Q: How does an antibody grip a site where exposed hydrophobic side chains sit beside a loop crowded with charges? The target is a (2Fe-2S) ferredoxin domain-containing protein from Carboxylicivirga, and the binder is an Fv.

Target: MITSIKYKVQICCGTMCYIMGGAELHLLNESLPSSLKNKVSVEGIPCFGKCDKHEKSHPCVLINGQVLNNASTQKIVNHLLTIEQNDLL

Starting Fv: VH: EVQLVQSGAEVKKPGSSVKVSCKASGGIFRNHLMSWVRQAPGQGLEWMGVILPIADYINYAQKFQGRVTITADESTSTAYMELSSLRSEDTAVYYCARHSNEDDPDGGDYWGQGTLVTVSS VL: NFMLTQPHSVSESPGKTVTISCTRSSGSIDVKYVQWYQQRPGSAPTTVIYEDSKRPSGVPDRFSGSIDSSSNSASLTISGLKTEDEADYYCQSDEIGEIAVVFGGGTKLTVL

A model of the two together, with the target as the first chain:
Amino acid sequence: MITSIKYKVQICCGTMCYIMGGAELHLLNESLPSSLKNKVSVEGIPCFGKCDKHEKSHPCVLINGQVLNNASTQKIVNHLLTIEQNDLL
Amino acid sequence: EVQLVQSGAEVKKPGSSVKVSCKASGGIFRNHLMSWVRQAPGQGLEWMGVILPIADYINYAQKFQGRVTITADESTSTAYMELSSLRSEDTAVYYCARHSNEDDPDGGDYWGQGTLVTVSS
Amino acid sequence: NFMLTQPHSVSESPGKTVTISCTRSSGSIDVKYVQWYQQRPGSAPTTVIYEDSKRPSGVPDRFSGSIDSSSNSASLTISGLKTEDEADYYCQSDEIGEIAVVFGGGTKLTVL
Repeated sequence: MITSIKYKVQICCGTMCYIMGGAELHLLNESLPSSLKNKVSVEGIPCFGKCDKHEKSHPCVLINGQVLNNASTQKIVNHLLTIEQNDLL
Repeated sequence: EVQLVQSGAEVKKPGSSVKVSCKASGGIFRNHLMSWVRQAPGQGLEWMGVILPIADYINYAQKFQGRVTITADESTSTAYMELSSLRSEDTAVYYCARHSNEDDPDGGDYWGQGTLVTVSS
Repeated sequence: NFMLTQPHSVSESPGKTVTISCTRSSGSIDVKYVQWYQQRPGSAPTTVIYEDSKRPSGVPDRFSGSIDSSSNSASLTISGLKTEDEADYYCQSDEIGEIAVVFGGGTKLTVL
């Protein structure tokens, strides 16, 4: 059965984002709770030039078009779970 | 050298739609944010929205949400902006602008020459 | 949503220095880069400053940009004013948390 993708997570592969730990975010699907399983697509995108400028704001990701700075696996999961809760309203 | 060439001037009636094209050459198209910006006569610059082709990402300014559609065709390196339900206050010069990123040796943006859209009855 | 506020017009004599301000209404100006554009009548804008203070190739070093965190503002400074500098100048920055562009209202520079 094909589950419909609900969340698109696009990880900036720019130089600063890579150095600040962006590469590990490509393994996000291995860390998803069961409620998000098979709902999330993960892909890399080139630097798009609109991350926050401070070094600690990297890596950045796009989640359905919203920018998440200083991203980590846990911050991404928490963000997705927040969206899930709001969609139930 | 990156160049953006826009489609020609248009005269439109109120209530109709216009679709302006912006063809990029001399660089990589799909990796860059492309904005649409308009300027009414004697007025300032007004951002309408942006597309990032490689990411299938589009965002619109709230003012234009529901009336504007921005698309891109990577095979022709062309971005499009369509504005519907035209009114006289939509009379403006419409620009496409390609934002720089870290892959550019020079951080300046590139702008199309502008497309005059006149909405009159 | 935020605004970038610029003076409507400024004027100064050839050879002198002018500074154009750009104040951000909400969110810290330190979070997002500021760009500056020059627009001559009948022409598309061109970038004179990017990433707060950097100049594209071909822009003379008499154009400079700066940020003042305490007033939440950016400034474009043009020294050694020339008559060809007479133009409209726009600052630009970005929304925090999404990819969205905001322009200042523009400043008409007159060189007398």

A: It has to cover the nonpolar surface while finding partners for the polar groups it buries. All structures and binding outcomes here are computed, and none has been measured. Numbering is sequential along each chain, not by an antibody scheme.

Q: Light-chain I29, in CDR-L1, grazes target K53. Is I29Y affinity-enhancing, affinity-reducing or neutral?

A: Affinity-reducing, by prediction. The tyrosine finds no lasting contact and the Fv docks differently, so the ring may disturb the loop. Isoleucine stays.

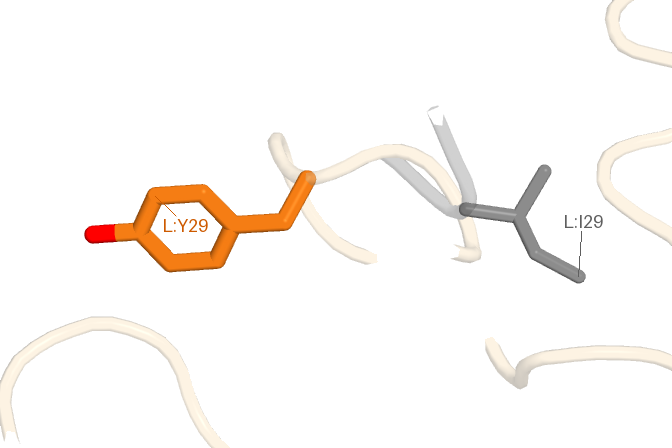
Light-chain I29Y, with the old binder overlaid on the new pose, the old side chain gray and the new orange; target residues, blue elsewhere, are too distant to draw. Here and below, any dashes link polar atoms that lie close in one sampled model; the text goes by what most predictions agree on, which may be fewer bonds.

Q: Light-chain D30 hydrogen-bonds through its backbone to target H54. Is D30L worth making?

A: Not for binding; little change is expected. Leucine only brushes target K53, and the substitution is not kept.

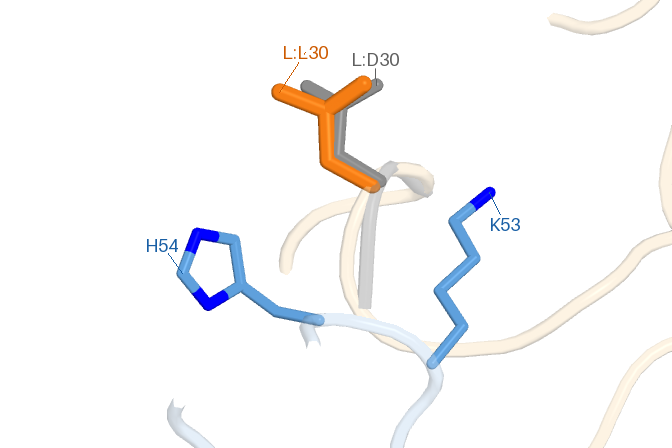
Light-chain D30L beside target K53 and H54.

Q: Does light-chain D30Y, at that same contact with target H54, strengthen or weaken binding?

A: Neither; predicted binding stays about level. Tyrosine rests against target H54, and its backbone bonds to target K53 and H54. Side-chain identity seems to matter little here, and aspartate remains.

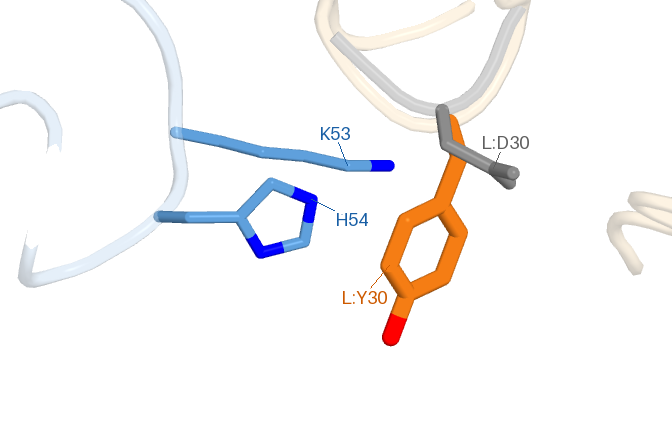
Light-chain D30Y beside target K53 and H54.

Q: Heavy-chain E102, in CDR-H3, lies against target G14 and C47 and hydrogen-bonds to T15. Light-chain V31 touches target D52 and pairs backbones with K53, which light-chain Y33 also contacts. Is binding preserved with heavy-chain E102Y plus light-chain V31W/Y33W?

A: No, it is predicted to fall sharply. No reliable docking arrangement emerges. The larger rings may crowd the interface, but none can be blamed individually, and all are dropped.

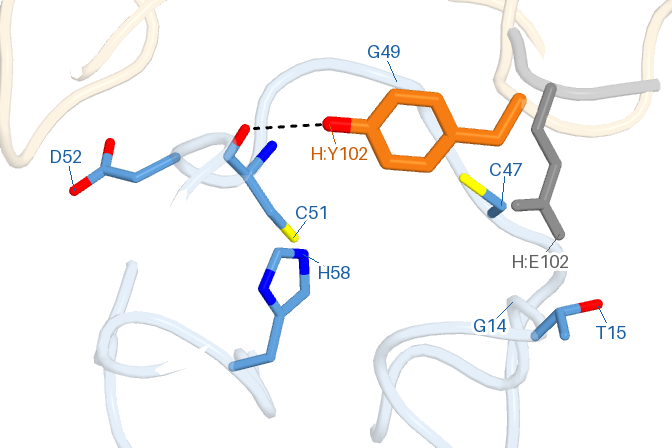
Heavy-chain E102Y among target residues including G14, T15 and C47.

Q: Light-chain I99, in CDR-L3, nestles against target F48, K50 and L62. How would you classify light-chain V31E/Y33Q/I99Q, which also alters those neighbours of target D52 and K53?

A: Strongly affinity-reducing in the model. The complex is too uncertain to assign contacts. Making these largely nonpolar side chains polar plausibly costs packing, though their effects cannot be separated. The starting Fv remains the working design.

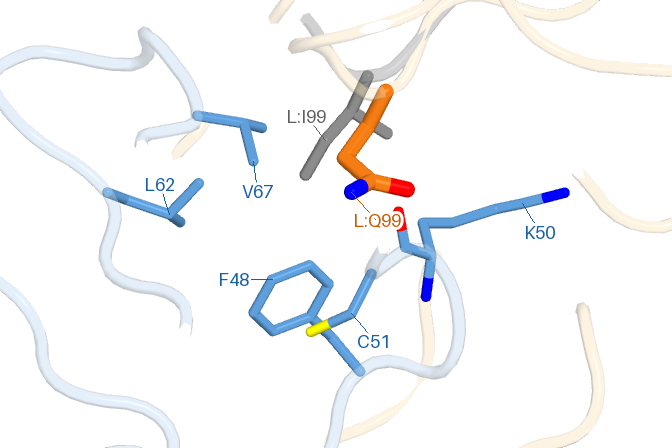
Light-chain I99Q, overlaid on the earlier pose, near target F48, K50 and L62.

Q: Heavy-chain L52, in CDR-H2, leans on target F48. Is L52F worthwhile?

A: Probably, yes; a gain in binding is predicted. Phenylalanine reaches target P46 as well as F48, and heavy-chain E102 gains packing against target T15. The broad ring likely covers this hydrophobic patch more fully. L52F enters the working design.

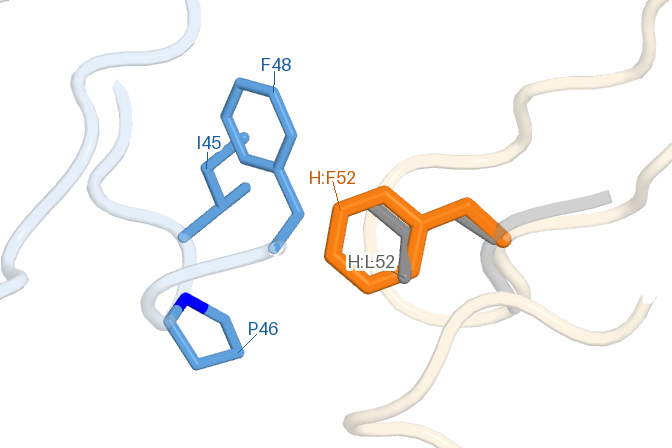
Heavy-chain L52F with target I45, P46 and F48.

Q: With that ring on target P46 and F48, does heavy-chain F52W strengthen or weaken binding?

A: It is predicted to weaken it. Tryptophan adds target I45 and L62 to those contacts, while heavy-chain N101 and E102 lose packing on target C47 and T15, respectively. The larger ring may seat the Fv less well despite touching more, so phenylalanine stays.

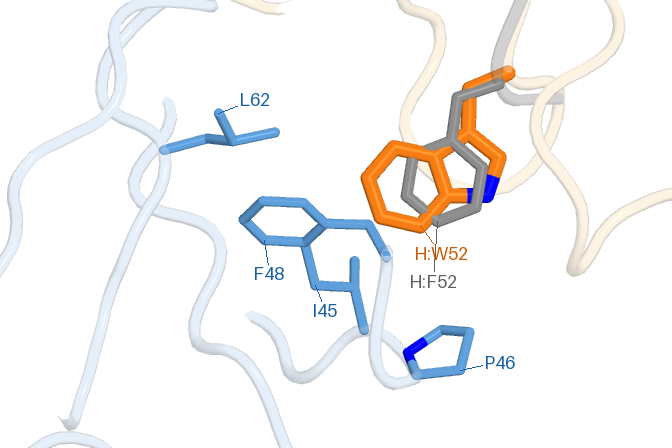
Heavy-chain F52W with target I45, P46, F48 and L62.

Q: Is binding preserved if heavy-chain F52M replaces the same ring?

A: Yes, essentially, according to the prediction. The pose shifts, however: methionine meets target Y18 and H26, and heavy-chain contacts with target K8, G14 and C47 are lost. This says little about how methionine suits the original patch, and it is not adopted.

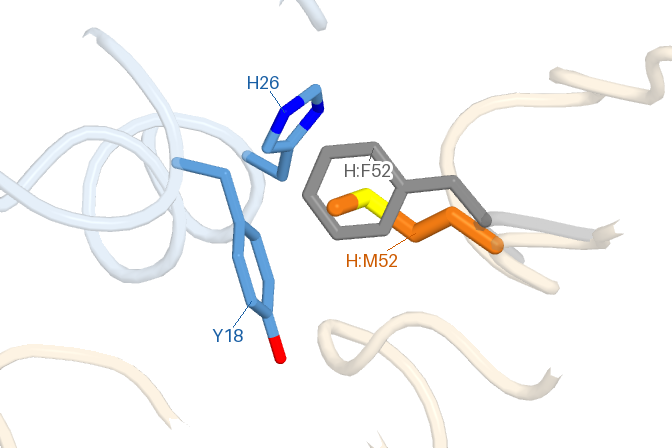
Heavy-chain F52M near target Y18 and H26, with the old binder overlaid on the new pose.

Q: Light-chain I99 now sits against target F48 and L62. Where does I99V fall: enhancing, reducing or neutral?

A: It reduces predicted affinity. Valine touches target F48 and K50 but not L62, and some CDR-H3 packing disappears. Being one carbon smaller, it probably cannot span the patch. Isoleucine is retained.

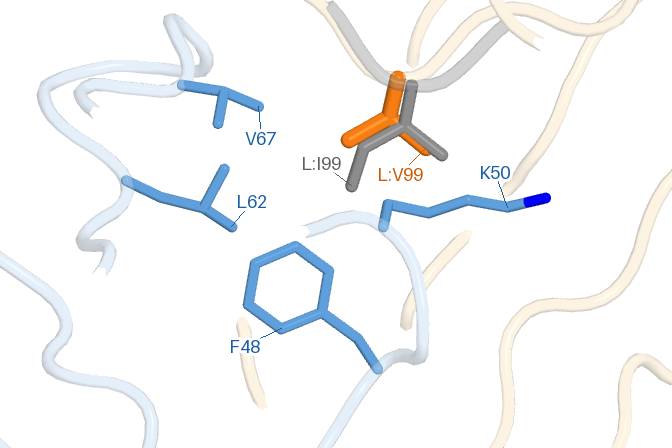
Light-chain I99V with target F48, K50, L62 and V67.

Q: Heavy-chain N101 contacts target C47 and hydrogen-bonds to its backbone. Is there any point in N101S?

A: Not for binding, which is expected to stay about the same. Serine scarcely reaches target C47, and heavy-chain E102 loses packing on target T15, suggesting these contacts add little net benefit. The working design keeps asparagine.

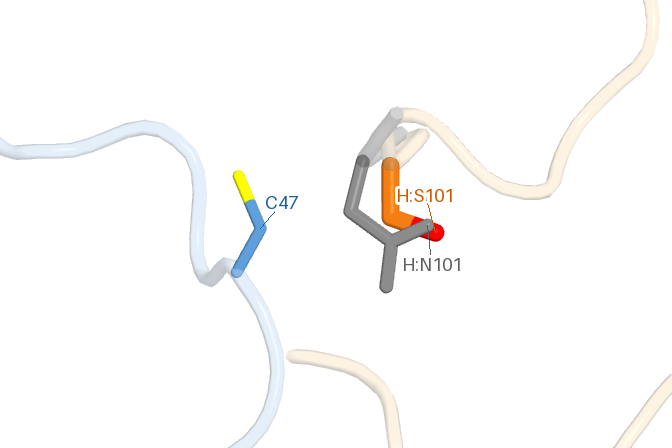
Heavy-chain N101S beside target C47.

Q: Heavy-chain S100 has no stable target contact, its neighbour N101 holds target C47, and light-chain D94 forms a salt bridge with target K50. Does heavy-chain S100L/N101I plus light-chain D94E tighten or loosen binding?

A: It is predicted to loosen it greatly. The salt bridge survives, but leucine finds no steady partner and isoleucine only skims target C47. Heavy-chain F52 and H99 gain contacts, while heavy-chain A55 loses its bond to target K8 and heavy-chain E102 loses target G14 and the T15 backbone. The substitutions may jointly displace the loops, and none is kept.

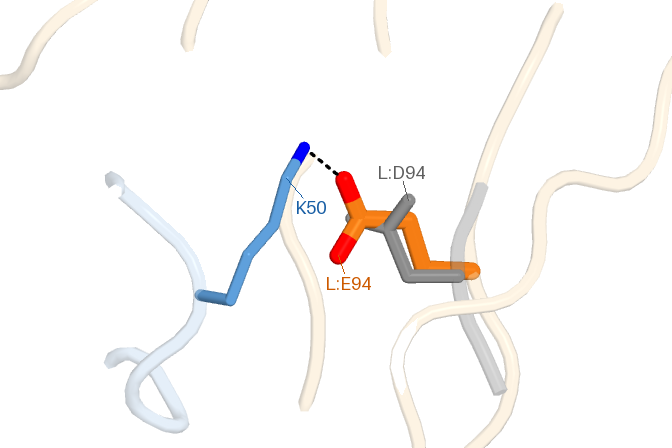
Light-chain D94E beside target K50.

Q: Light-chain E98 just reaches target V67. Does binding hold up with E98I?

A: It holds and improves in the prediction. Isoleucine makes only glancing contact with target G65, Q66 and V67, which does not explain the gain. Removing a charge beside the hydrophobic patch may help. E98I is carried forward.

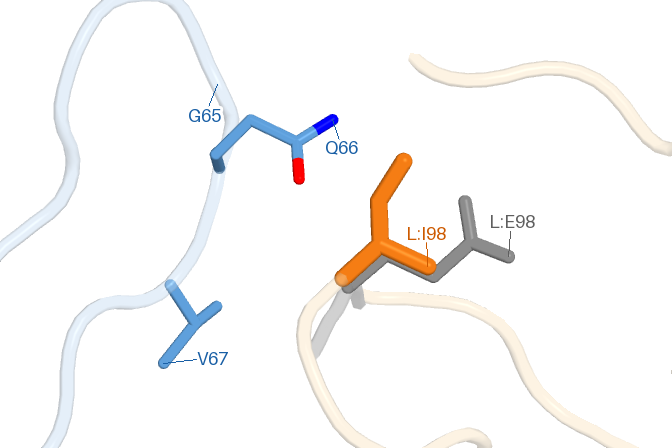
Light-chain E98I with target G65, Q66 and V67.

Q: Light-chain V31 rests on target D52 and shares a backbone hydrogen bond with K53. How does V31E classify on its own?

A: As affinity-reducing, by computation. The backbone bond persists, but glutamate brings a negative charge close to target D52. Repulsion is the likely cost, and valine stays.

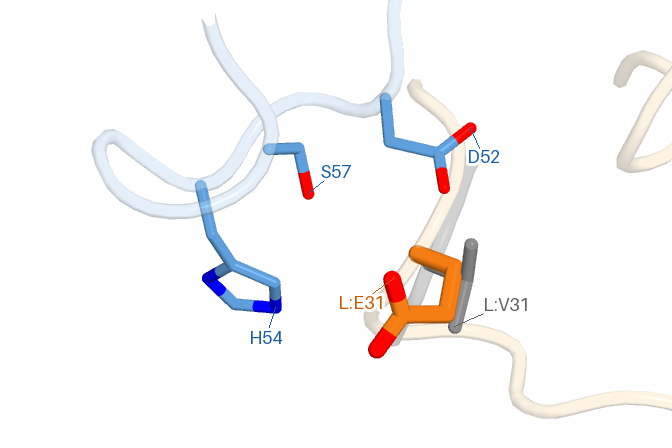
Light-chain V31E with target D52, H54 and S57.

Q: Heavy-chain Y57 lies on target G65, heavy-chain E102 engages target G14, T15 and C47, and light-chain I96 grazes target D52. Is heavy-chain Y57T/E102L plus light-chain I96T worth it?

A: Probably, yes; stronger binding is predicted. Heavy-chain T57 still meets target G65, and heavy-chain L102 keeps only target C47, while heavy-chain D103 takes over the bond to the target T15 backbone. Light-chain T96 hydrogen-bonds to target D52. Heavy-chain F52 and N101 also gain packing on target L62 and F48, respectively. Better polar pairing and closer packing may both contribute, but no single substitution can take the credit. All three join the working design.

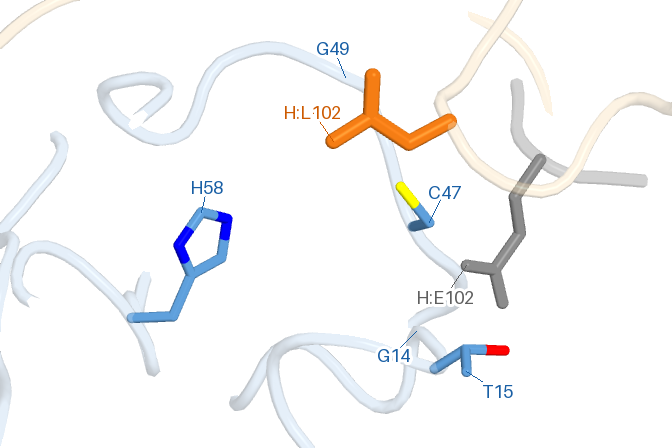
Heavy-chain E102L among target residues including G14, T15 and C47.

Q: Light-chain K32 lies against target D52, forms a salt bridge with it, and bonds to the target K50 backbone. Does K32D strengthen or weaken binding?

A: It is predicted to weaken it severely. The pose changes, leaving aspartate in faint contact with target K53. Reversing the charge probably turns attraction to target D52 into repulsion, so lysine stays.

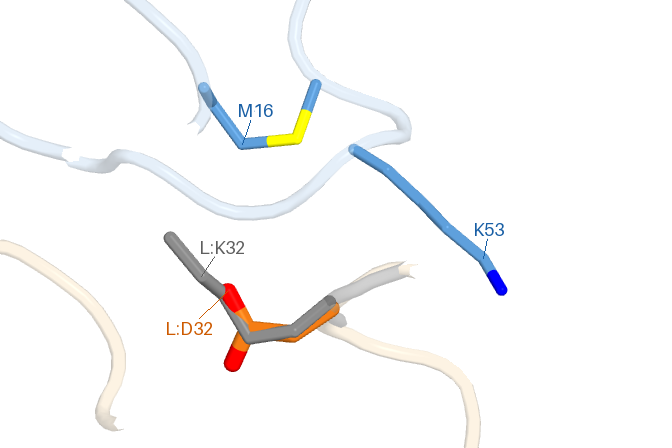
Light-chain K32D near target M16 and K53, with the old binder overlaid on the new pose.

Q: Which design comes out best overall?

A: The one with heavy-chain L52F/Y57T/E102L and light-chain I96T/E98I. It is predicted to bind far better than the starting Fv, with a confidently modelled interface.

Its sequence: VH: EVQLVQSGAEVKKPGSSVKVSCKASGGIFRNHLMSWVRQAPGQGLEWMGVIFPIADTINYAQKFQGRVTITADESTSTAYMELSSLRSEDTAVYYCARHSNLDDPDGGDYWGQGTLVTVSS VL: NFMLTQPHSVSESPGKTVTISCTRSSGSIDVKYVQWYQQRPGSAPTTVIYEDSKRPSGVPDRFSGSIDSSSNSASLTISGLKTEDEADYYCQSDETGIIAVVFGGGTKLTVL

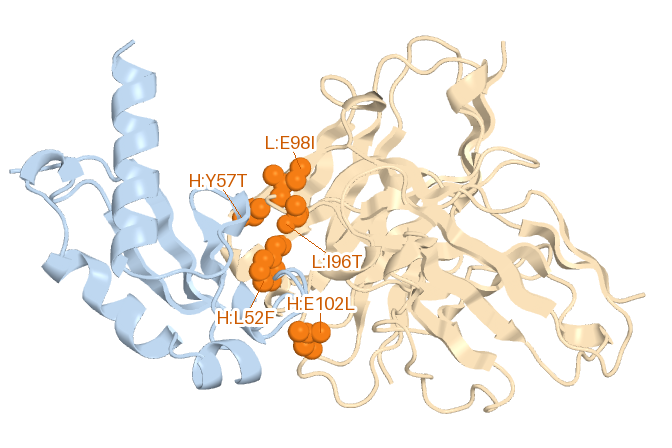
The final complex, with the target pale blue, the binder pale orange and the substituted side chains as orange spheres.

Q: What does this target want from a binder?

A: The predictions favor well-fitted hydrophobic side chains over target F48 and L62: phenylalanine at heavy-chain 52, ahead of leucine or tryptophan, and isoleucine at light-chain 99, ahead of valine. Nearby, light-chain 98 does better with isoleucine than glutamate.

Along the charged loop, they favor opposite charges, most clearly light-chain K32 against target D52. Light-chain D94 and light-chain D52 also pair with target K50 and K53, respectively, though neither is tested alone. Threonines at heavy-chain 57 and light-chain 96, with leucine at heavy-chain 102, are favored as a set, while light-chain 30 and heavy-chain 101 tolerate some change. The predictions argue against acids at light-chain 31 or 32, tyrosine at light-chain 29, and adding bulk at several contact positions at once.